The starting design is an antibody Fv that sits against the strands and nearby helices of a STAS domain-containing protein from Cystobacterineae. All structures and binding effects described here are predicted by computation; none comes from a laboratory measurement.

Target sequence: MNQVLEVRRGAASALAGAGRVETLMLEGELSEQDLLTLCDELSQRMHRGLRQVVLDLSEVGHLNYKGVKPLMARAEAFRRTGGDLKLSGLSPYLAAIFRAAGAHDAFEIYPHMNDARAAFGLARAPFV

Starting design: VH: QVQLQQSGPRLVRPSQTLSLTCAISGDSISNLNHAWSWIRQSPSRGLEWLGRTRYRSSWLNDYAVSVKSRITVNPDTSRNQFTLQLNSVTPEDTALYYCARARIPRFIIPRAYFDYWGQGTLVTVSS VL: QSALTQPASVSGSPGQSITISCTGTSSDGVLGDFVNWYQQHPDKAPKVLLYEVDERYSGVSSRFSGSKSGNTASLTISGLQAEDQADYHCSSFAGKRQIVFGGGTKLTVL

Backbone model:
Amino acid sequence: MNQVLEVRRGAASALAGAGRVETLMLEGELSEQDLLTLCDELSQRMHRGLRQVVLDLSEVGHLNYKGVKPLMARAEAFRRTGGDLKLSGLSPYLAAIFRAAGAHDAFEIYPHMNDARAAFGLARAPFV
Amino acid sequence: QVQLQQSGPRLVRPSQTLSLTCAISGDSISNLNHAWSWIRQSPSRGLEWLGRTRYRSSWLNDYAVSVKSRITVNPDTSRNQFTLQLNSVTPEDTALYYCARARIPRFIIPRAYFDYWGQGTLVTVSS
Amino acid sequence: QSALTQPASVSGSPGQSITISCTGTSSDGVLGDFVNWYQQHPDKAPKVLLYEVDERYSGVSSRFSGSKSGNTASLTISGLQAEDQADYHCSSFAGKRQIVFGGGTKLTVL
């Protein structure tokens, strides 16, 4: 529902992992510490060449709002590499948590993980 | 140090329930970093994942589509073990059955690898 | 039929390198983002060699390496030794919560 259309700039050539999308499907109730641990894992994967990530939240019942800003910082880190961290499957409840944390427009958000994955595969013309 | 010890009958009649137990030593069945799976192997189908149980504030189960209507995997925290029940068996369920531990990130739906396996139990389904 | 296709057998001589392929069928989700490899000697349970495409499990020789391109993952064994004679299985994640295995490859060391 809260989809943001993002224009991707051209890359000179694909880096290791630049064409790959990794989808991490989350589950349960995520504490602040769980989200910090997730951010550390994402950083490790980024250092190994991962650039394009989908976090699917469709099985997440709750998350601690204090972990949202660290996650925003991680998405910005991916964008600095020319990639992105996209979200999928946010319930209305989770969307409210993200809004309360000031993050309602900080991510591209898709209804389903396949939509988010497809968005990485689409070459979008830069402001044609 | 981590060991998975299987037990259960090796001969089961068609239409009955196949029941196997996997006892865990050197780890806890409630370990948030692990999931507990059943996998079977036959010459015609090779390795076939059947299902798993894992703890995430409650016990969560996932089952293979092929057996979903007939399978139950039950944790038993007091005995540190988990069981397979496969209902309404036919000769096509004859296979070597393994239990296995999966390494998983503690909050990610497991796309894990199986690092410890039981010794295997050959179960024959016949009259 | 397995959703992951492996050759039924491969062979090589001691000291050679061999590659075993694992190819997803024409579905985007069959050969998922994560591929694992297992070695199985006769009458033994499988043992994990590689996870997440190319990460070696603790204690696994650097002679084992992995890669993935498109829908095909590969296990490469360099410097073949007699003890490498075994069955090799790939596995991946299909759909939301399904784990699938390839049909297996018998490696013969001549």

Numbering is sequential along each chain. In CDR-H3, heavy-chain Phe107 and Ile109 hydrogen-bond, backbone to backbone, with target Glu27 and Met25. Salt bridges surround this pairing, including heavy-chain Arg54 and Arg56 with target Glu27, and light-chain Glu52 with target Arg45 and Arg48.

## Mutant 1

Problem: What does light-chain F93M/R97Q, in CDR-L3, do to the starting design?

Solution: It ranks lower and is dropped. Originally, Phe93 rests on target Met25 and Arg97 pairs with target Glu59. The mutant cannot be placed reliably, and either substitution could be responsible.

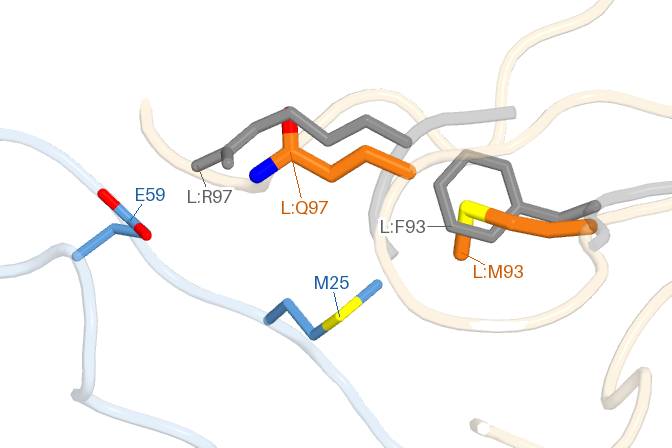
Light-chain F93M/R97Q near target Met25 and Glu59, with old side chains gray, new ones orange and target residues blue. The close-ups each come from a single predicted structure, whose polar contacts are dashed; the text counts only contacts that most of the models share.

## Mutant 2

Problem: How does heavy-chain R111S in CDR-H3 fare together with light-chain G32L in CDR-L1?

Solution: Predicted affinity is far lower. Arg111 hydrogen-bonds to the backbone of target Thr23, while Gly32 has no stable contact. Serine may be too short, or leucine may strain its loop, but the mutant's placement is uncertain.

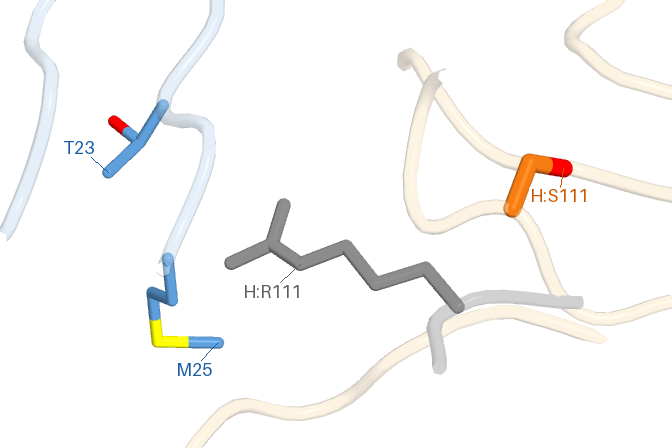
Heavy-chain R111S overlaid on the earlier pose, near target Thr23 and Met25.

## Mutant 3

Problem: What follows from heavy-chain P110Q in CDR-H3?

Solution: The ranking is about level, so proline stays. It only grazes target Glu27, whereas glutamine lies against target Met25. An added contact need not bring a gain.

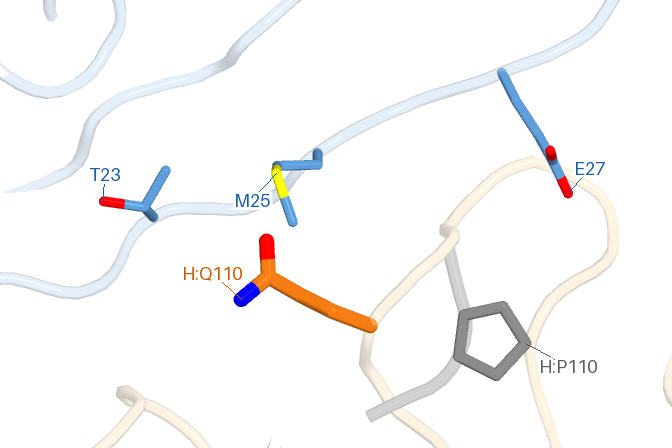
Heavy-chain P110Q near target Thr23, Met25 and Glu27.

## Mutant 4

Problem: Light-chain K96R keeps a positive charge in CDR-L3. How does it compare?

Solution: Predicted affinity is much the same, and lysine stays. Both residues hydrogen-bond to target Ser58. Arginine shifts the salt bridge from target Glu59 to Asp56 and gives up packing on Met25, while some packing elsewhere also disappears. The changes may cancel.

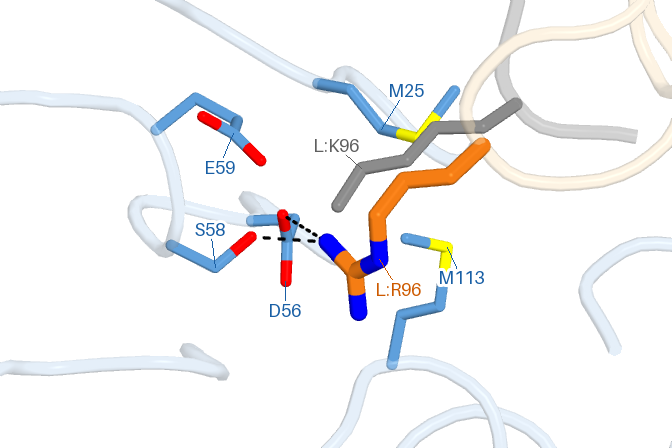
Light-chain K96R near target Met25, Asp56, Ser58 and Glu59.

## Mutant 5

Problem: What does heavy-chain L60F do in CDR-H2?

Solution: It ranks about the same and is not kept. Leucine brushes target Glu27, and phenylalanine finds no lasting partner. A new salt bridge from light-chain Arg97 to target Glu27 brings no evident benefit.

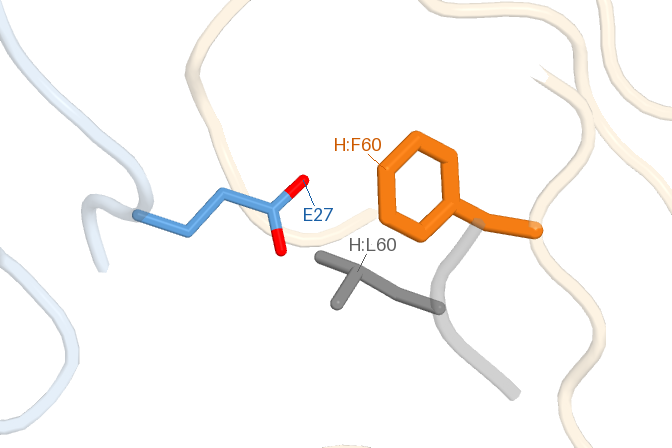
Heavy-chain L60F near target Glu27.

## Mutant 6

Problem: Light-chain E55I removes a charge from CDR-L2. What happens?

Solution: The modelled interface improves, making this the current lead. A salt bridge to target Arg48 gives way to packing, which arginine's hydrocarbon stretch can support. Light-chain Val30 also meets target Pro126, and light-chain Arg97 pairs with target Glu27, so the gain may be partly indirect.

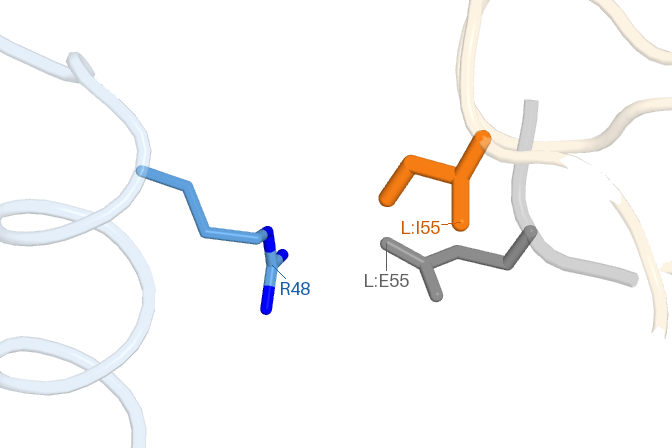
Light-chain E55I near target Arg48.

## Mutant 7

Problem: How does the current lead respond to heavy-chain L60V in CDR-H2 plus light-chain E52L in CDR-L2?

Solution: The mutant ranks far lower and is discarded. No dependable pose emerges, but leucine cannot reproduce Glu52's salt bridges to target Arg45 and Arg48. That seems a likelier cause than changing the marginal Leu60, although this pair cannot separate them.

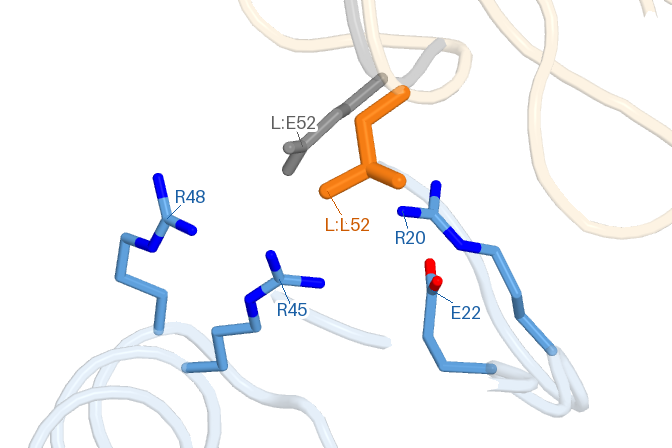
Light-chain E52L near target Glu22, Arg45 and Arg48.

## Mutant 8

Problem: What about light-chain E52W alone?

Solution: It is expected to hurt greatly. The pose is again unresolved. Like leucine, tryptophan lacks a negative charge, suggesting that Glu52's attraction to the two target arginines outweighs repulsion from nearby target Glu22.

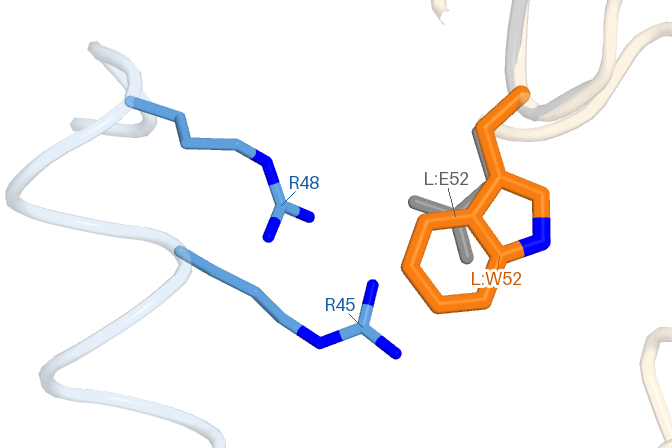
Light-chain E52W overlaid on the earlier pose, near target Arg45 and Arg48.

## Mutant 9

Problem: How does heavy-chain I108Y, within CDR-H3, perform?

Solution: Predicted affinity falls sharply. Ile108 only skims target Met25, Leu26 and Glu27, but lies between the two backbone-pairing residues. A bulky ring might disrupt them, though no trustworthy pose confirms it.

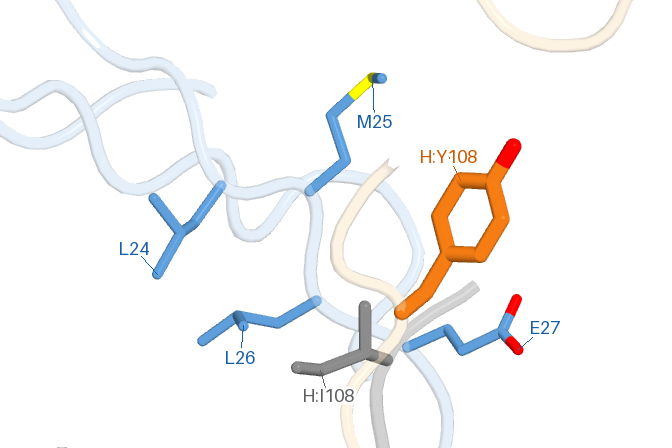
Heavy-chain I108Y near target Leu24, Met25, Leu26 and Glu27.

## Mutant 10

Problem: What is the effect of light-chain D33I in CDR-L1?

Solution: The modelled interface deteriorates severely, leaving the placement uncertain. Asp33 lies against target Glu22, hydrogen-bonds to target Thr23 and forms a salt bridge with target Arg117. Isoleucine's side chain can supply none of those polar bonds.

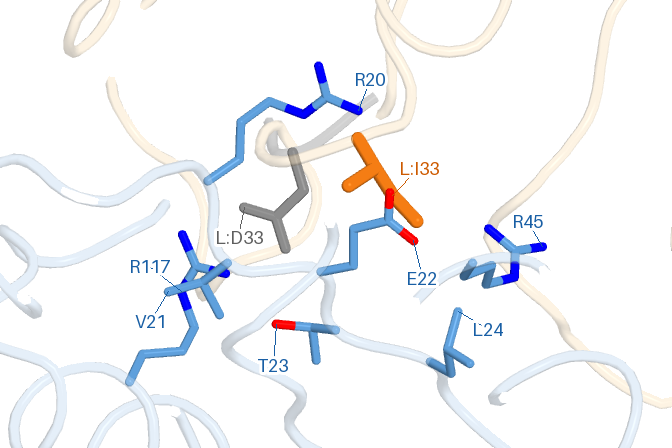
Light-chain D33I overlaid on the earlier pose, near target Glu22, Thr23 and Arg117.

## Mutant 11

Problem: Heavy-chain I108E puts an acid in CDR-H3. Where does it rank?

Solution: Far lower than the current lead. Isoleucine's light contact with the target strand gives way to no clear pose. Partly burying a charge here may be costly.

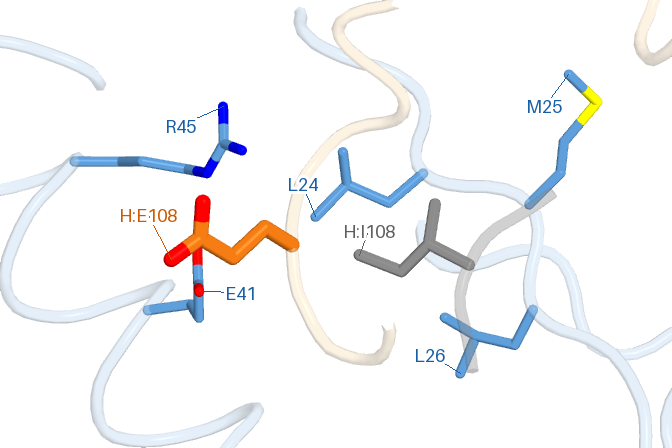
Heavy-chain I108E overlaid on the earlier pose, near target Leu24, Leu26, Glu41 and Arg45.

## Mutant 12

Problem: Heavy-chain I108L moves the side chain's branch point. Where does it rank?

Solution: Higher, and it becomes the current lead. Leucine settles against target Leu26, which isoleucine only grazes, perhaps because its shape fits better. Elsewhere, heavy-chain Arg56 gains packing on target Glu27, while light-chain Val30 leaves target Pro126.

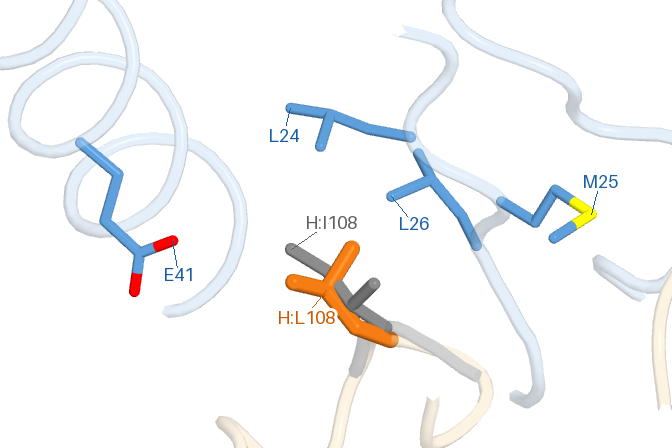
Heavy-chain I108L near target Leu24, Met25 and Leu26.

## Mutant 13

Problem: What comes of combining heavy-chain I104T in CDR-H3 with light-chain I55Q in CDR-L2?

Solution: Predicted affinity is higher, and both are carried forward. Gln55 keeps the packing on target Arg48 and adds a hydrogen bond to it. Neither residue at heavy-chain 104 steadily touches the target, but an effect on the loop is possible, so the credit cannot be assigned.

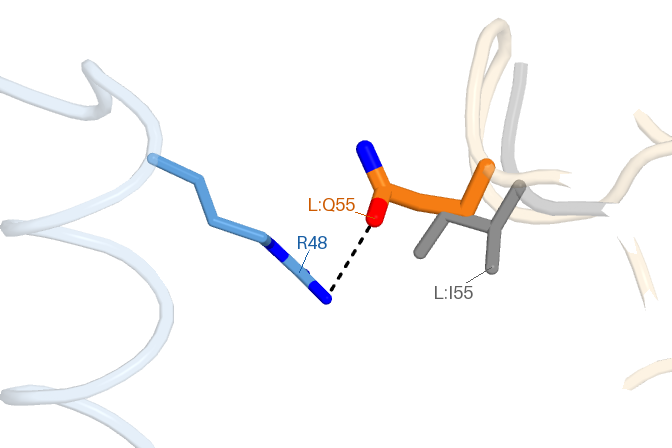
Light-chain I55Q near target Arg48.

## Mutant 14

Problem: Is heavy-chain P105L, in CDR-H3, expected to help or hurt?

Solution: It is expected to help, and joins the current lead. Proline has no stable contact, whereas leucine reaches target Glu41. Extra reach or a freer backbone may explain the gain, even as heavy-chain Leu108 loses its packing on target Leu26.

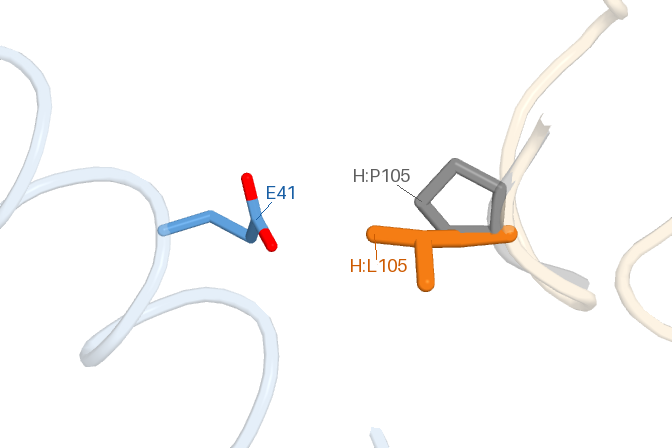
Heavy-chain P105L near target Glu41.

## Mutant 15

Problem: How does heavy-chain L108I/R111Y, in CDR-H3, compare?

Solution: It ranks far lower and is set aside. Arg111 now lies against target Met25, while tyrosine merely brushes target Leu24, Met25 and Arg45. Position 108 touches lightly either way. New contacts from light-chain Phe93 and Arg97 do not make up the loss.

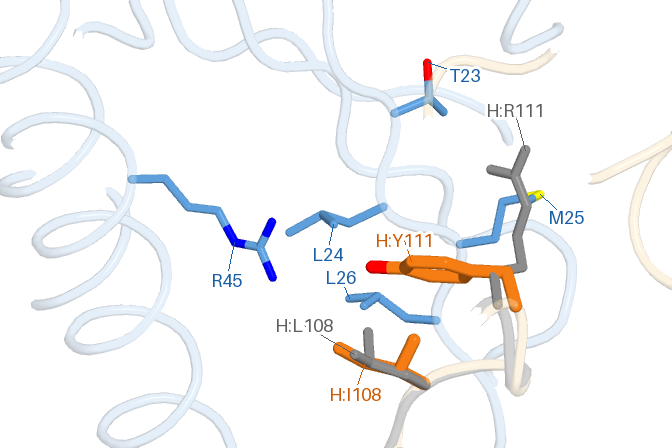
Heavy-chain L108I/R111Y near target Leu24, Met25, Leu26 and Arg45.

## Mutant 16

Problem: What does heavy-chain L108I do by itself?

Solution: Predicted affinity is lower, so leucine stays. Both residues only skim the target strand, and the contacts do not explain the preference. The drop is smaller than in the previous mutant, suggesting that R111Y adds harm of its own.

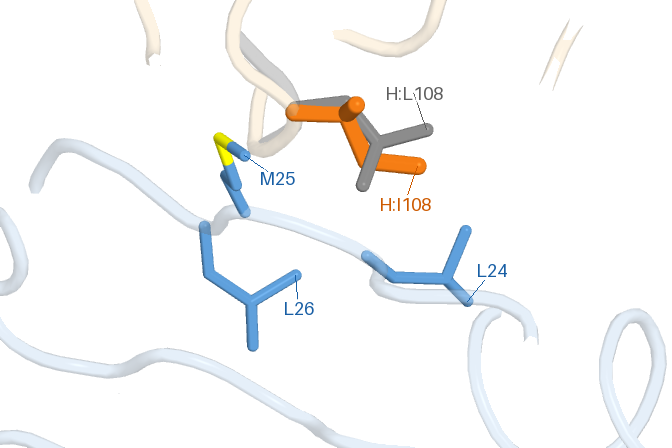
Heavy-chain L108I near target Leu24, Met25 and Leu26.

## Mutant 17

Problem: Heavy-chain F107N exchanges a ring for an amide in CDR-H3. What results?

Solution: The modelled interface deteriorates greatly. Asparagine keeps the backbone bond to target Glu27 and contact with Leu30 and Asp34, but loses the helix residues Thr37 and Leu38. Heavy-chain Arg106 also loses packing, while Leu108 gains some. The ring's broad nonpolar surface probably matters.

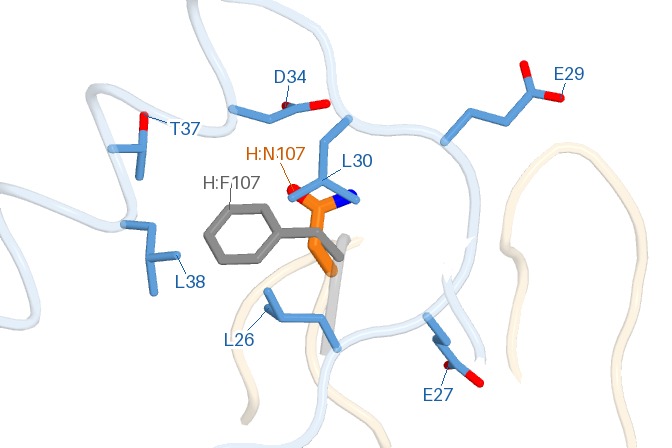
Heavy-chain F107N near target Glu27, Leu30, Asp34, Thr37 and Leu38.

## What this target wants

The best design carries heavy-chain I104T/P105L/I108L and light-chain E55Q. It ranks far higher than the start, and its interface is predicted with confidence.

Final design: VH: QVQLQQSGPRLVRPSQTLSLTCAISGDSISNLNHAWSWIRQSPSRGLEWLGRTRYRSSWLNDYAVSVKSRITVNPDTSRNQFTLQLNSVTPEDTALYYCARARTLRFLIPRAYFDYWGQGTLVTVSS VL: QSALTQPASVSGSPGQSITISCTGTSSDGVLGDFVNWYQQHPDKAPKVLLYEVDQRYSGVSSRFSGSKSGNTASLTISGLQAEDQADYHCSSFAGKRQIVFGGGTKLTVL

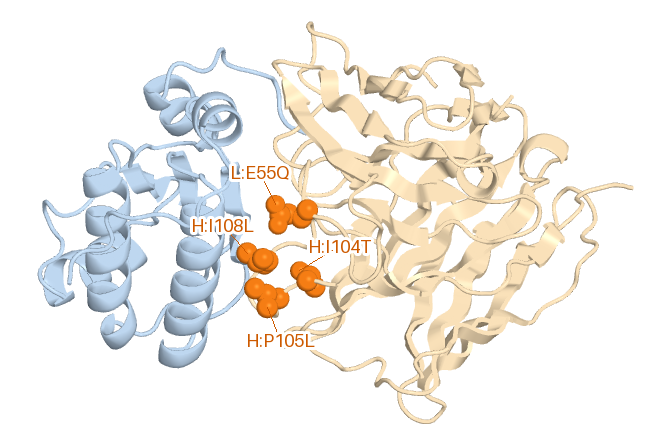
The final complex, with the target pale blue, the binder pale orange and side chains that differ from the start as orange spheres.

The predictions favor a CDR-H3 that pairs with the target strand through heavy-chain Phe107 and Ile109, with the aromatic ring reaching the helix. In that loop they prefer leucine at 105 and 108 and arginine at 111.

They also favor keeping complementary charges: light-chain Asp33 facing target Arg117, and light-chain Glu52 facing target Arg45 and Arg48. Heavy-chain Arg54, Arg56 and Arg106, all untested, meet target acids, as do light-chain Lys96 and Arg97. At light-chain 55, a neutral residue that packs against target Arg48 is preferred.

The substitutions to avoid, by these predictions, are hydrophobic replacements at light-chain 33 or 52, tyrosine or glutamate at heavy-chain 108, and a small polar residue at heavy-chain 107.